Researcher: The target is a DUF6504 domain-containing protein from Actinomycetota, possibly just one domain of it: MVTLIEEPVDVSAVFRGGRLRPTAFLWRGRRYDIRRVLGTYRLLKGRYLELHYSVMSDNPEVYELRFSTEGMSWSLVRVHSEG

The starting design is a nanobody: EVQLVESGGGLVQAGGSLRLSCAASGRTFSRYNMGWFRQAPGKERTFVARILAVRSITYYADSVKGRFTISRDNAKNTVYLQMNSLKPEDTAIYYCAAFDPENLDDEPKYWGQGTQVTVSS

The two are predicted to dock like this:
Amino acid sequence: MVTLIEEPVDVSAVFRGGRLRPTAFLWRGRRYDIRRVLGTYRLLKGRYLELHYSVMSDNPEVYELRFSTEGMSWSLVRVHSEG
Amino acid sequence: EVQLVESGGGLVQAGGSLRLSCAASGRTFSRYNMGWFRQAPGKERTFVARILAVRSITYYADSVKGRFTISRDNAKNTVYLQMNSLKPEDTAIYYCAAFDPENLDDEPKYWGQGTQVTVSS
């Protein structure tokens, strides 16, 4: 099941080996520590780059985070549920 | 170490459908994220679709969303691209690609040889 969210979120991130890596996000008053990054991809939206991260926290959900270079901002794009 | 072989390309009328297959050799197919890219004549190779190893989560380029469906069958070591409502703009060589799950680069580690898709008006 895929749920479209499209909400801004606060993200903790580090640079590791020259790459931006999210480590946690705050969404609707809850903290989600990122335990695993399942995949990354980049999209060009007009002239701006978007960095996408599919991540898991402490539950079976997969969260897609997006960093937009247009606004230098993070969003939660969608959530993928097992059921 | 992983070989990818595409098939299923051909000539089709606009509005038609094709299903591409990508057979992977190697015992570790199930752990790779997989994707499809395409290259039109005189153009750069561009992203079409990607499917993750975990939970088979899919991503699509805006130009194909709603028309193309990527899927995988780990038992057959095969990735598919179902292409519906084809347009002449979809004419390209389509490439299967595999991404190393332990590398966060978005660059594929392995490429297939490509299969030609031609959509006539």
């Amino acid at each position: 099941m895929v749920t479209l969210i499209e909400e801004p979120v606060d993200v903790s991130a580090v640079f590791r080996g020259g790459r931006l890596r999210p480590t946690a996000f705050l969404w609707r008053g809850r903290r989600y520590d990122i335990r695993r990054v399942l995949g990354t991809y980049r999209l060009l939206k007009g002239r701006y780059l978007e960095l996408h991260y599919s991540v898991m926290s402490d539950n079976p959900e997969v969260y897609e985070l997006r960093f937009s270079t247009e606004g230098m901002s993070w969003s939660l794009v969608r959530v993928h549920s097992e059921g | 170490e992983v070989q990818l072989v595409e098939s299923g390309g051909g000539l089709v009328q606009a509005g038609g459908s094709l299903r591409l297959s990508c057979a992977a050799s190697g015992r570790t197919f199930s752990r790779y994220n997989m994707g499809w890219f395409r290259q039109a004549p005189g153009k750069e190779r561009t992203f079409v679709a990607r499917i993750l190893a975990v939970r088979s989560i899919t991503y699509y380029a805006d130009s194909v969303k709603g028309r193309f469906t990527i899927s995988r069958d780990n038992a057959k070591n095969t990735v598919y691209l179902q292409m519906n409502s084809l347009k002449p703009e979809d004419t390209a060589i389509y490439y299967c690609a595999a991404f190393d799950p332990e590398n966060l680069d978005d660059e594929p580690k392995y490429w297939g040889q490509g299969t030609q898709v031609t959509v006539s008006s």

How does it sit?

Modeller: Every structure and outcome here is a computed prediction, with no laboratory measurement behind it. Numbering runs sequentially along each chain, without an antibody scheme.

The binder lies across the target's strands. Its N33 in CDR1 hydrogen-bonds to the backbone of target L38. In CDR2, R50 bonds to the target backbone at T40, and R55 at P60 and H80. Binder V54 rests on target L38, I57 on V62 and H80, and Y59 on Y41 and E64, with a hydrogen bond to S54. In CDR3, L104 meets target V37 and T40, while D106 forms a salt bridge with R42. Framework F47 touches target L43.

Researcher: Do the binder edits V54L, N103D and L104F leave binding unchanged?

Modeller: No, predicted binding goes up. L54 keeps target L38 and reaches R36. F104 adds target R21 while retaining V37 and its backbone bond to T40. Position 103 has no steady partner before or after, and binder Y59 loses target E64. Larger hydrophobic side chains may cover more surface, but no single edit can take the credit. This variant becomes the current lead.

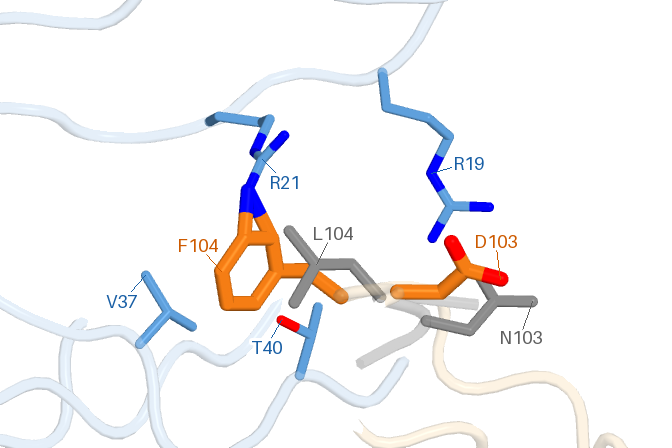
L104F and N103D near target R19, R21, V37 and T40, with old side chains gray, new ones orange and target residues blue. The close-ups each come from a single predicted structure, whose polar contacts are dashed; some don't hold up in repeat predictions, and the text doesn't count them.

Researcher: Predict the consequence of Y59I for target engagement.

Modeller: Probably weaker engagement. Isoleucine still touches target Y41, but has no hydroxyl to bond with S54. That loss seems to outweigh a salt bridge between binder D62 and target K45, so Y59 stays.

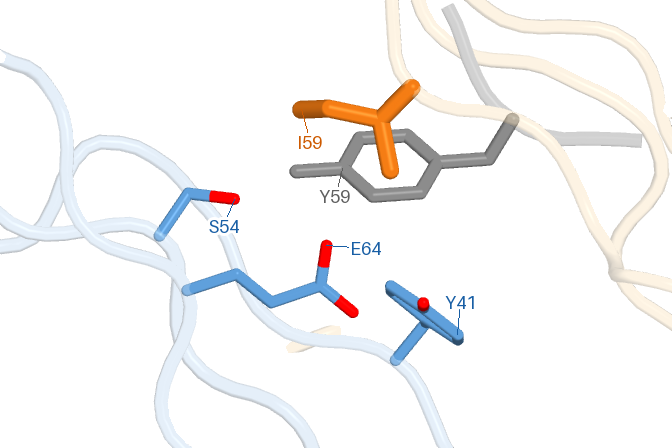
Y59I beside target Y41, S54 and E64.

Researcher: Does binding survive L52Y intact?

Modeller: Yes, and it is predicted to improve. In CDR2, leucine touches only target L38, whereas tyrosine extends over G39 and S54 too. Glycine leaves the strand exposed, which plausibly suits a flat ring. Binder Y59 also gains a hydrogen bond to target E64. The edit is kept.

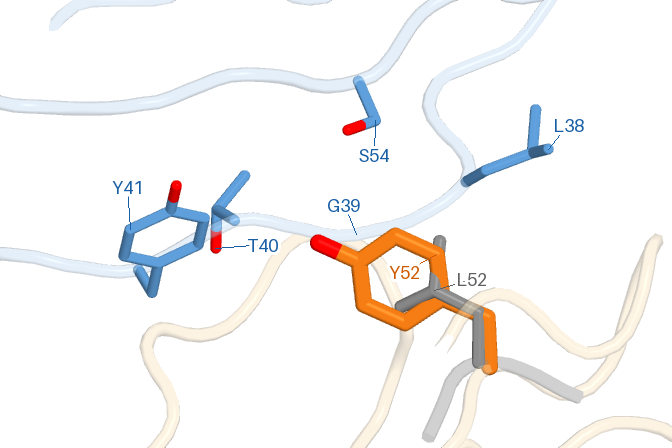
L52Y with target L38, G39, T40, Y41 and S54.

Researcher: Does P108I leave binding unchanged?

Modeller: No, modelled binding drops sharply. Neither residue at this CDR3 position has a steady target contact, yet binder P101 loses its backbone bond with target T40, and binder E102 leaves V37. Proline restricts the backbone, so it may hold the loop in shape. It stays.

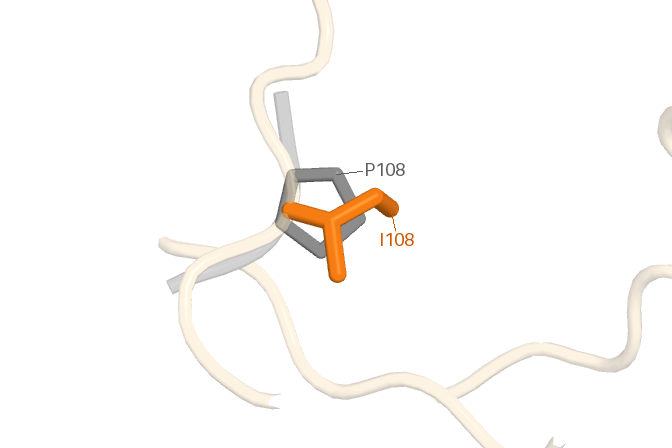
P108I, with no target residue close enough to draw.

Researcher: What do you predict for R50A, L54F and D105Y together?

Modeller: Probably stronger engagement, in a shifted pose. A50 gives up arginine's contact with target Y41. F54 trades target R36 for M56 and V62 while keeping L38, a hydrophobic patch suited to phenylalanine. Where aspartate touched Y41, Y105 spreads across target R19, R21, V37, T40 and Y53.

Binder F47 now meets target Y41 and L43, and Y52 bonds to the T40 backbone, although the binder's Y59 and P101 lose their bonds to E64 and T40. The edits' separate effects are unknown, and all three enter the current lead.

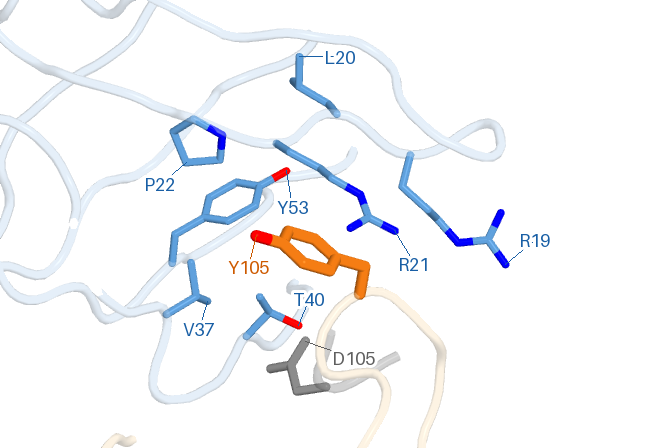
D105Y near target R19, R21, V37, T40 and Y53, with the old binder laid onto the new pose.

Researcher: Does binding survive Y52H with R55G?

Modeller: No, it is predicted to weaken greatly, and the binder cannot be placed reliably. Histidine is unlikely to reproduce tyrosine's bond to the target T40 backbone. Glycine removes the arginine that bonds to target P60 and pairs with E82, and may loosen CDR2. Either edit could be responsible, and neither is kept.

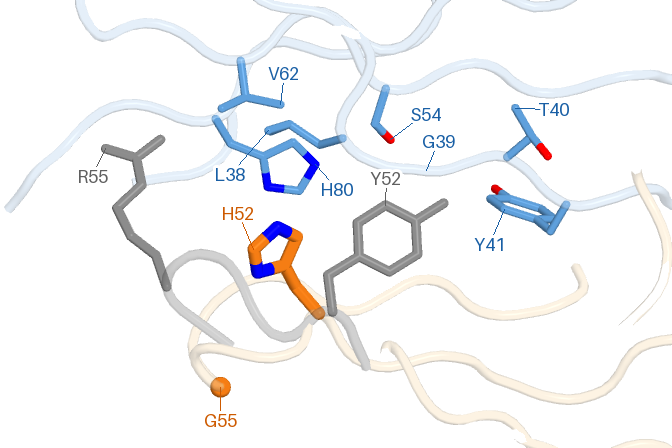
Y52H and R55G laid onto the earlier pose, near target L38, T40, S54, V62 and H80.

Researcher: Does Y59L leave binding unchanged?

Modeller: No, predicted binding falls steeply. In the current lead, Y59 touches target Y41, E64 and H80 and bonds to S54. Leucine retains only Y41. Binder Y52 switches its hydrogen bond from target T40 to S54, and Y105 loses Y53 while gaining a backbone bond to T40. As with isoleucine, hydrophobicity alone appears insufficient, so tyrosine remains.

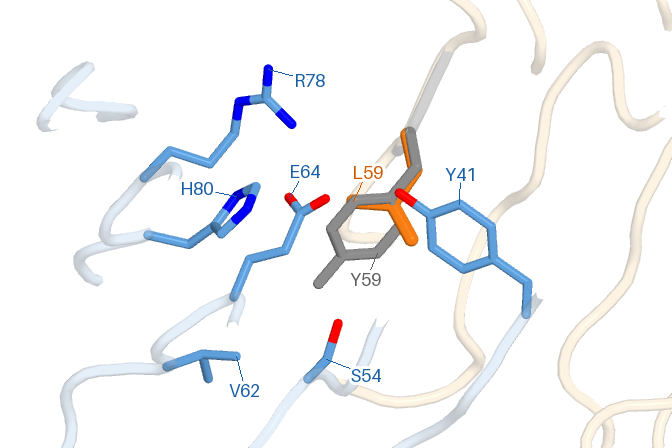
Y59L among target Y41, S54, E64 and H80.

Researcher: Predict the consequence of F54W, Y59W and D106W.

Modeller: Probably much weaker engagement, with no dependable placement of the binder. Tryptophans replace the phenylalanine on the target's hydrophobic patch, the tyrosine bonded to target S54, and the aspartate now paired with target R19. Crowding or lost polar contacts could explain it, but the edits cannot be separated. The variant is dropped.

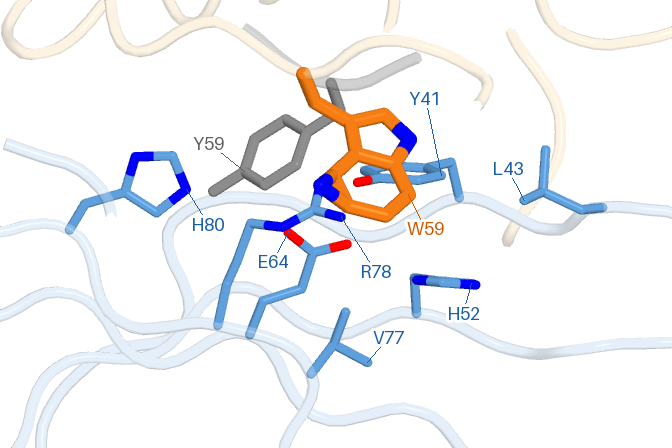
Y59W near target Y41, L43, H52, E64 and H80.

Researcher: Does binding survive Y59F, F99L and Y105R intact?

Modeller: No, the prediction is far weaker. F59 keeps the ring contacts but cannot bond to target S54. Position 99 in CDR3 only grazes target T40 either way. R105 abandons tyrosine's broad footprint and touches just target R19, gaining a backbone bond but putting positive charges together. Binder F104 also leaves target L38, G39 and T40 for R21. Repulsion may contribute, though it is not isolated. The current lead stands.

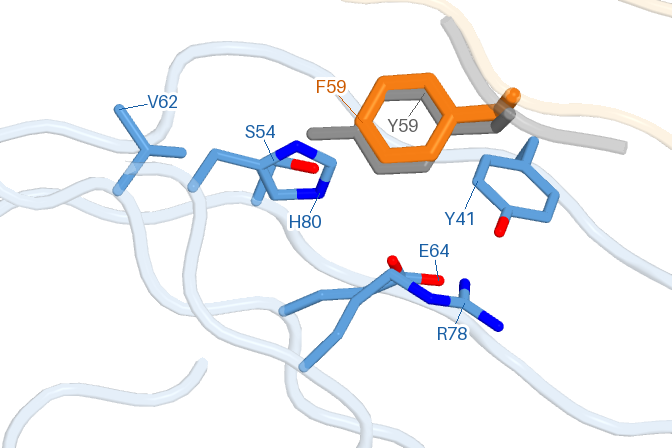
Y59F with target Y41, S54, E64 and H80.

Researcher: Does F54Y leave binding unchanged?

Modeller: No, computed binding goes down. Both rings touch target L38, M56 and V62, so the contacts do not explain it. Perhaps the hydroxyl sheds water without finding a partner on this hydrophobic patch. F54 stays.

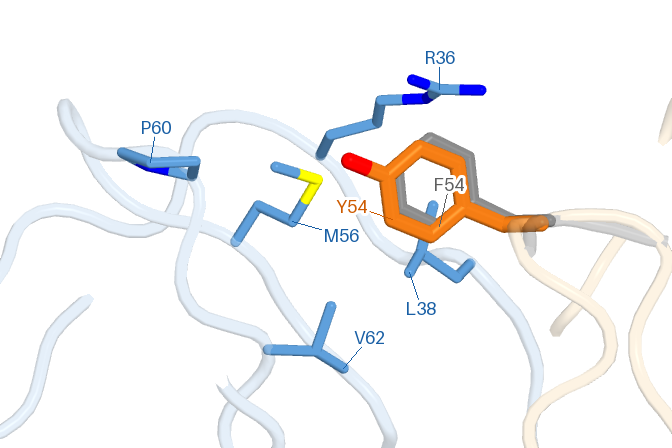
F54Y beside target L38, M56 and V62.

Researcher: What do you expect from D106W alone?

Modeller: Probably much weaker engagement. Tryptophan reaches target Y41, R42, L51 and Y53, but sacrifices the salt bridge to R19. Binder F104 slips from target L38 and G39 toward R21, which binder Y105 loses. The added surface apparently cannot repay the lost charge pair and disturbed neighbours, so aspartate is retained.

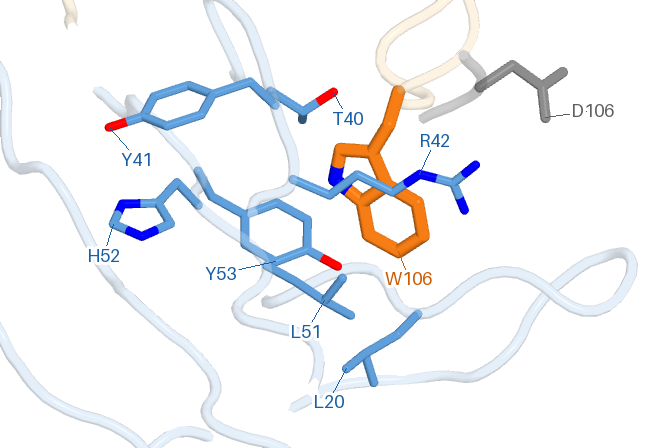
D106W near target Y41, R42, L51 and Y53.

Researcher: Does binding survive I57P?

Modeller: No, it is predicted to weaken severely, with no trustworthy pose. Isoleucine lies against target V62 and H80. Proline has less reach and no backbone NH, so it could both lose that contact and distort CDR2. The edit is discarded.

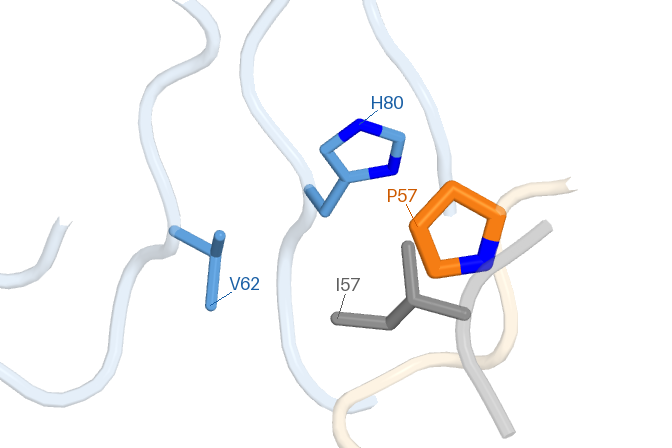
I57P beside target V62 and H80.

Researcher: Do T58S and Y59N leave binding unchanged?

Modeller: No, predicted binding declines. Position 58 only brushes target H80 with either side chain. N59 keeps target Y41 but loses E64, H80 and the S54 bond. Binder Y52 takes up S54 while releasing L38 and T40. Asparagine is polar but probably too short to replace tyrosine, although T58S may contribute. Neither edit carries forward.

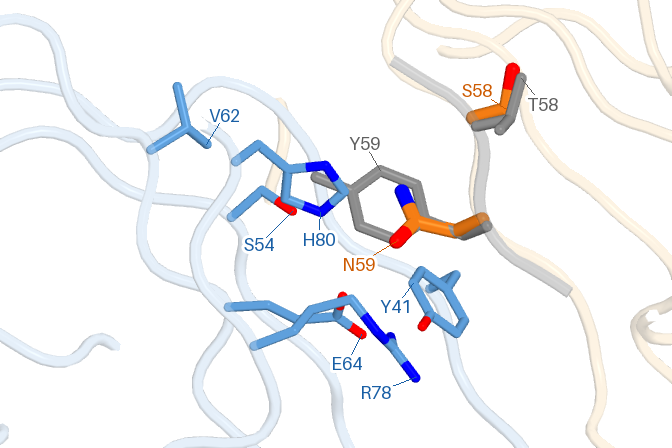
Y59N and T58S near target Y41, S54, E64 and H80.

Researcher: Predict the effect of F54W, Y59F and F104V on engagement.

Modeller: Probably weaker engagement. W54 covers the same target patch as phenylalanine, and F59 again lacks the bond to target S54. V104 exchanges target L38 for V37, keeping G39 and T40. Binder Y52 gains a bond to the target G39 backbone and D103 a salt bridge to R19, evidently without compensating. The missing hydroxyl is one possible cause. The current lead is unchanged.

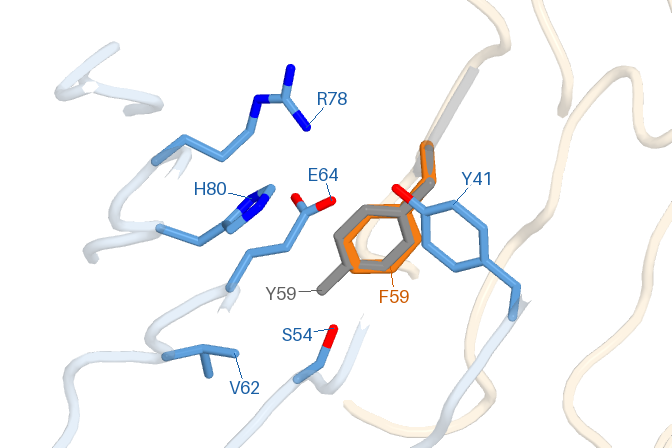
Y59F among target Y41, S54, E64 and H80.

Researcher: Does binding survive I57T intact?

Modeller: No, modelled binding is far weaker, and the pose becomes uncertain. Threonine branches like isoleucine but is smaller and polar. Together with the proline result, this suggests that target V62 and H80 need a substantial hydrophobic partner. I57 stays.

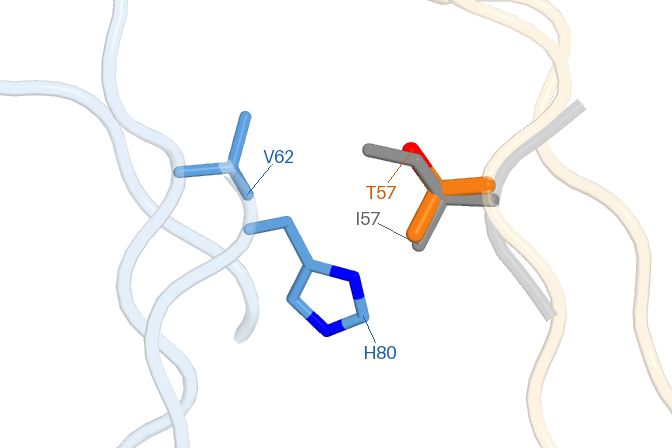
I57T next to target V62 and H80.

Researcher: Does F104L leave binding unchanged?

Modeller: No, predicted binding rises. Leucine keeps target L38, loses G39 and adds a backbone-to-backbone hydrogen bond with T40. Binder D103 forms a salt bridge to target R19, and D106 settles against that arginine. The smaller side chain may let CDR3 seat closer in this pose. The starting leucine thus returns to the current lead, showing that an edit accepted within a group need not remain the better choice.

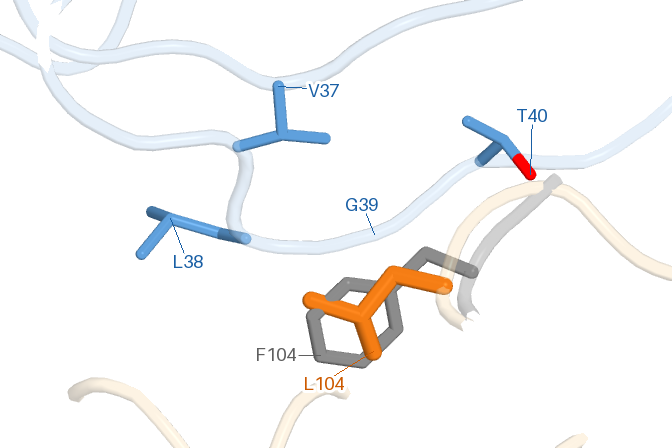
F104L with target V37, L38, G39 and T40.

Researcher: What is your prediction for Y52L with F99W?

Modeller: Probably stronger engagement. L52 only skims target L38, G39 and S54, and loses tyrosine's bond to the T40 backbone. W99 bonds to that backbone and lies against target Y41, where phenylalanine hardly reached T40. Tryptophan's ring NH may take over the hydroxyl's role, though neither edit is tested alone here. Binder Y59 also nestles against target S54, while L104's added bond and D106's closer fit disappear. Both edits are kept.

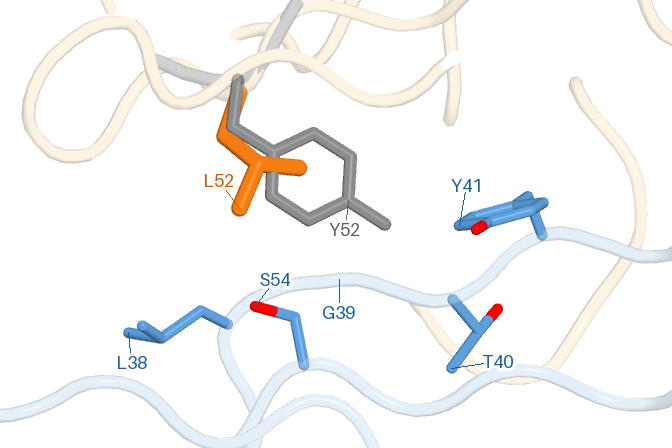
Y52L near target L38, G39, T40, Y41 and S54.

Researcher: Does binding survive L104F with Y105F?

Modeller: No, it is predicted to weaken greatly. F104 loses target L38, G39 and T40, only grazing R19. F105 keeps target R19 but loses R21, V37 and Y53, and its backbone bond moves from R42 to T40, which binder D106 also bonds to. CDR3 seems to slip along the strand, whether from bulk at 104, the missing hydroxyl at 105, or both. The variant is set aside.

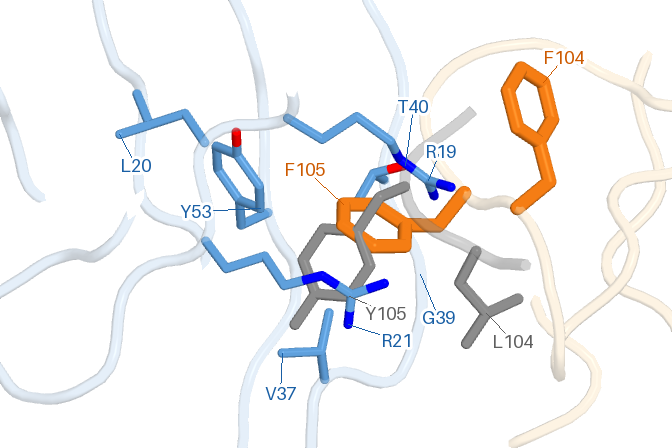
Y105F and L104F near target R19, R21, V37, G39, T40 and Y53.

Researcher: Does N33K leave binding unchanged?

Modeller: No, predicted binding falls sharply, and no convincing pose emerges. Asparagine's short amide bonds to the backbone of target L38. Lysine is longer and charged, and probably cannot fit the same space. N33 stays.

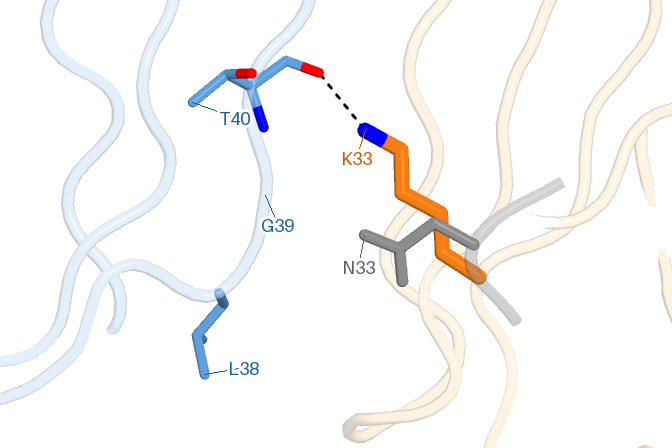
N33K beside target L38, G39 and T40.

Researcher: Which design comes out best overall?

Modeller: The current lead, from the variant with Y52L and F99W. Its predicted binding is far better than the start's, and its modelled interface is confident. It differs from the start by R50A, V54F, F99W, N103D and D105Y.

Its sequence is: EVQLVESGGGLVQAGGSLRLSCAASGRTFSRYNMGWFRQAPGKERTFVAAILAFRSITYYADSVKGRFTISRDNAKNTVYLQMNSLKPEDTAIYYCAAWDPEDLYDEPKYWGQGTQVTVSS

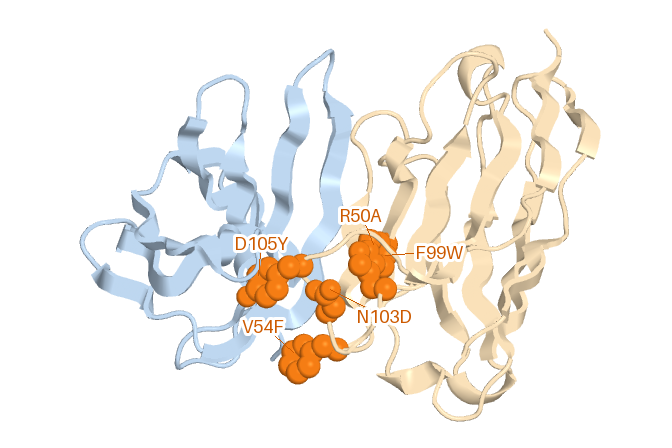
The final complex, with the target pale blue, the binder pale orange and side chains that differ from the start as orange spheres.

Researcher: What does this target want from a binder?

Modeller: The predictions favor hydrogen bonds to the exposed backbone from target L38 to R42, supplied by binder N33, W99 and the backbones of L104 and Y105. Beside that strand, they favor hydrophobic cover: F54 on target L38, M56 and V62, I57 on V62 and H80, and F47 on Y41 and L43.

Binder Y59 offers both a ring for target Y41, E64 and H80 and a hydroxyl for S54, and every variant replacing it fares worse. Y105 spans target R19, R21, V37 and Y53. Acidic D106 and E107 pair with target R19 and R42, while binder R55 reaches P60 and E82.

The predictions argue against lysine at binder position 33, a hydroxyl at 54, threonine or proline at 57, and tryptophan at 106. They prefer leucine to phenylalanine at 104 in the shifted pose, and favor keeping P108, which seems to support CDR3 without a steady target contact of its own.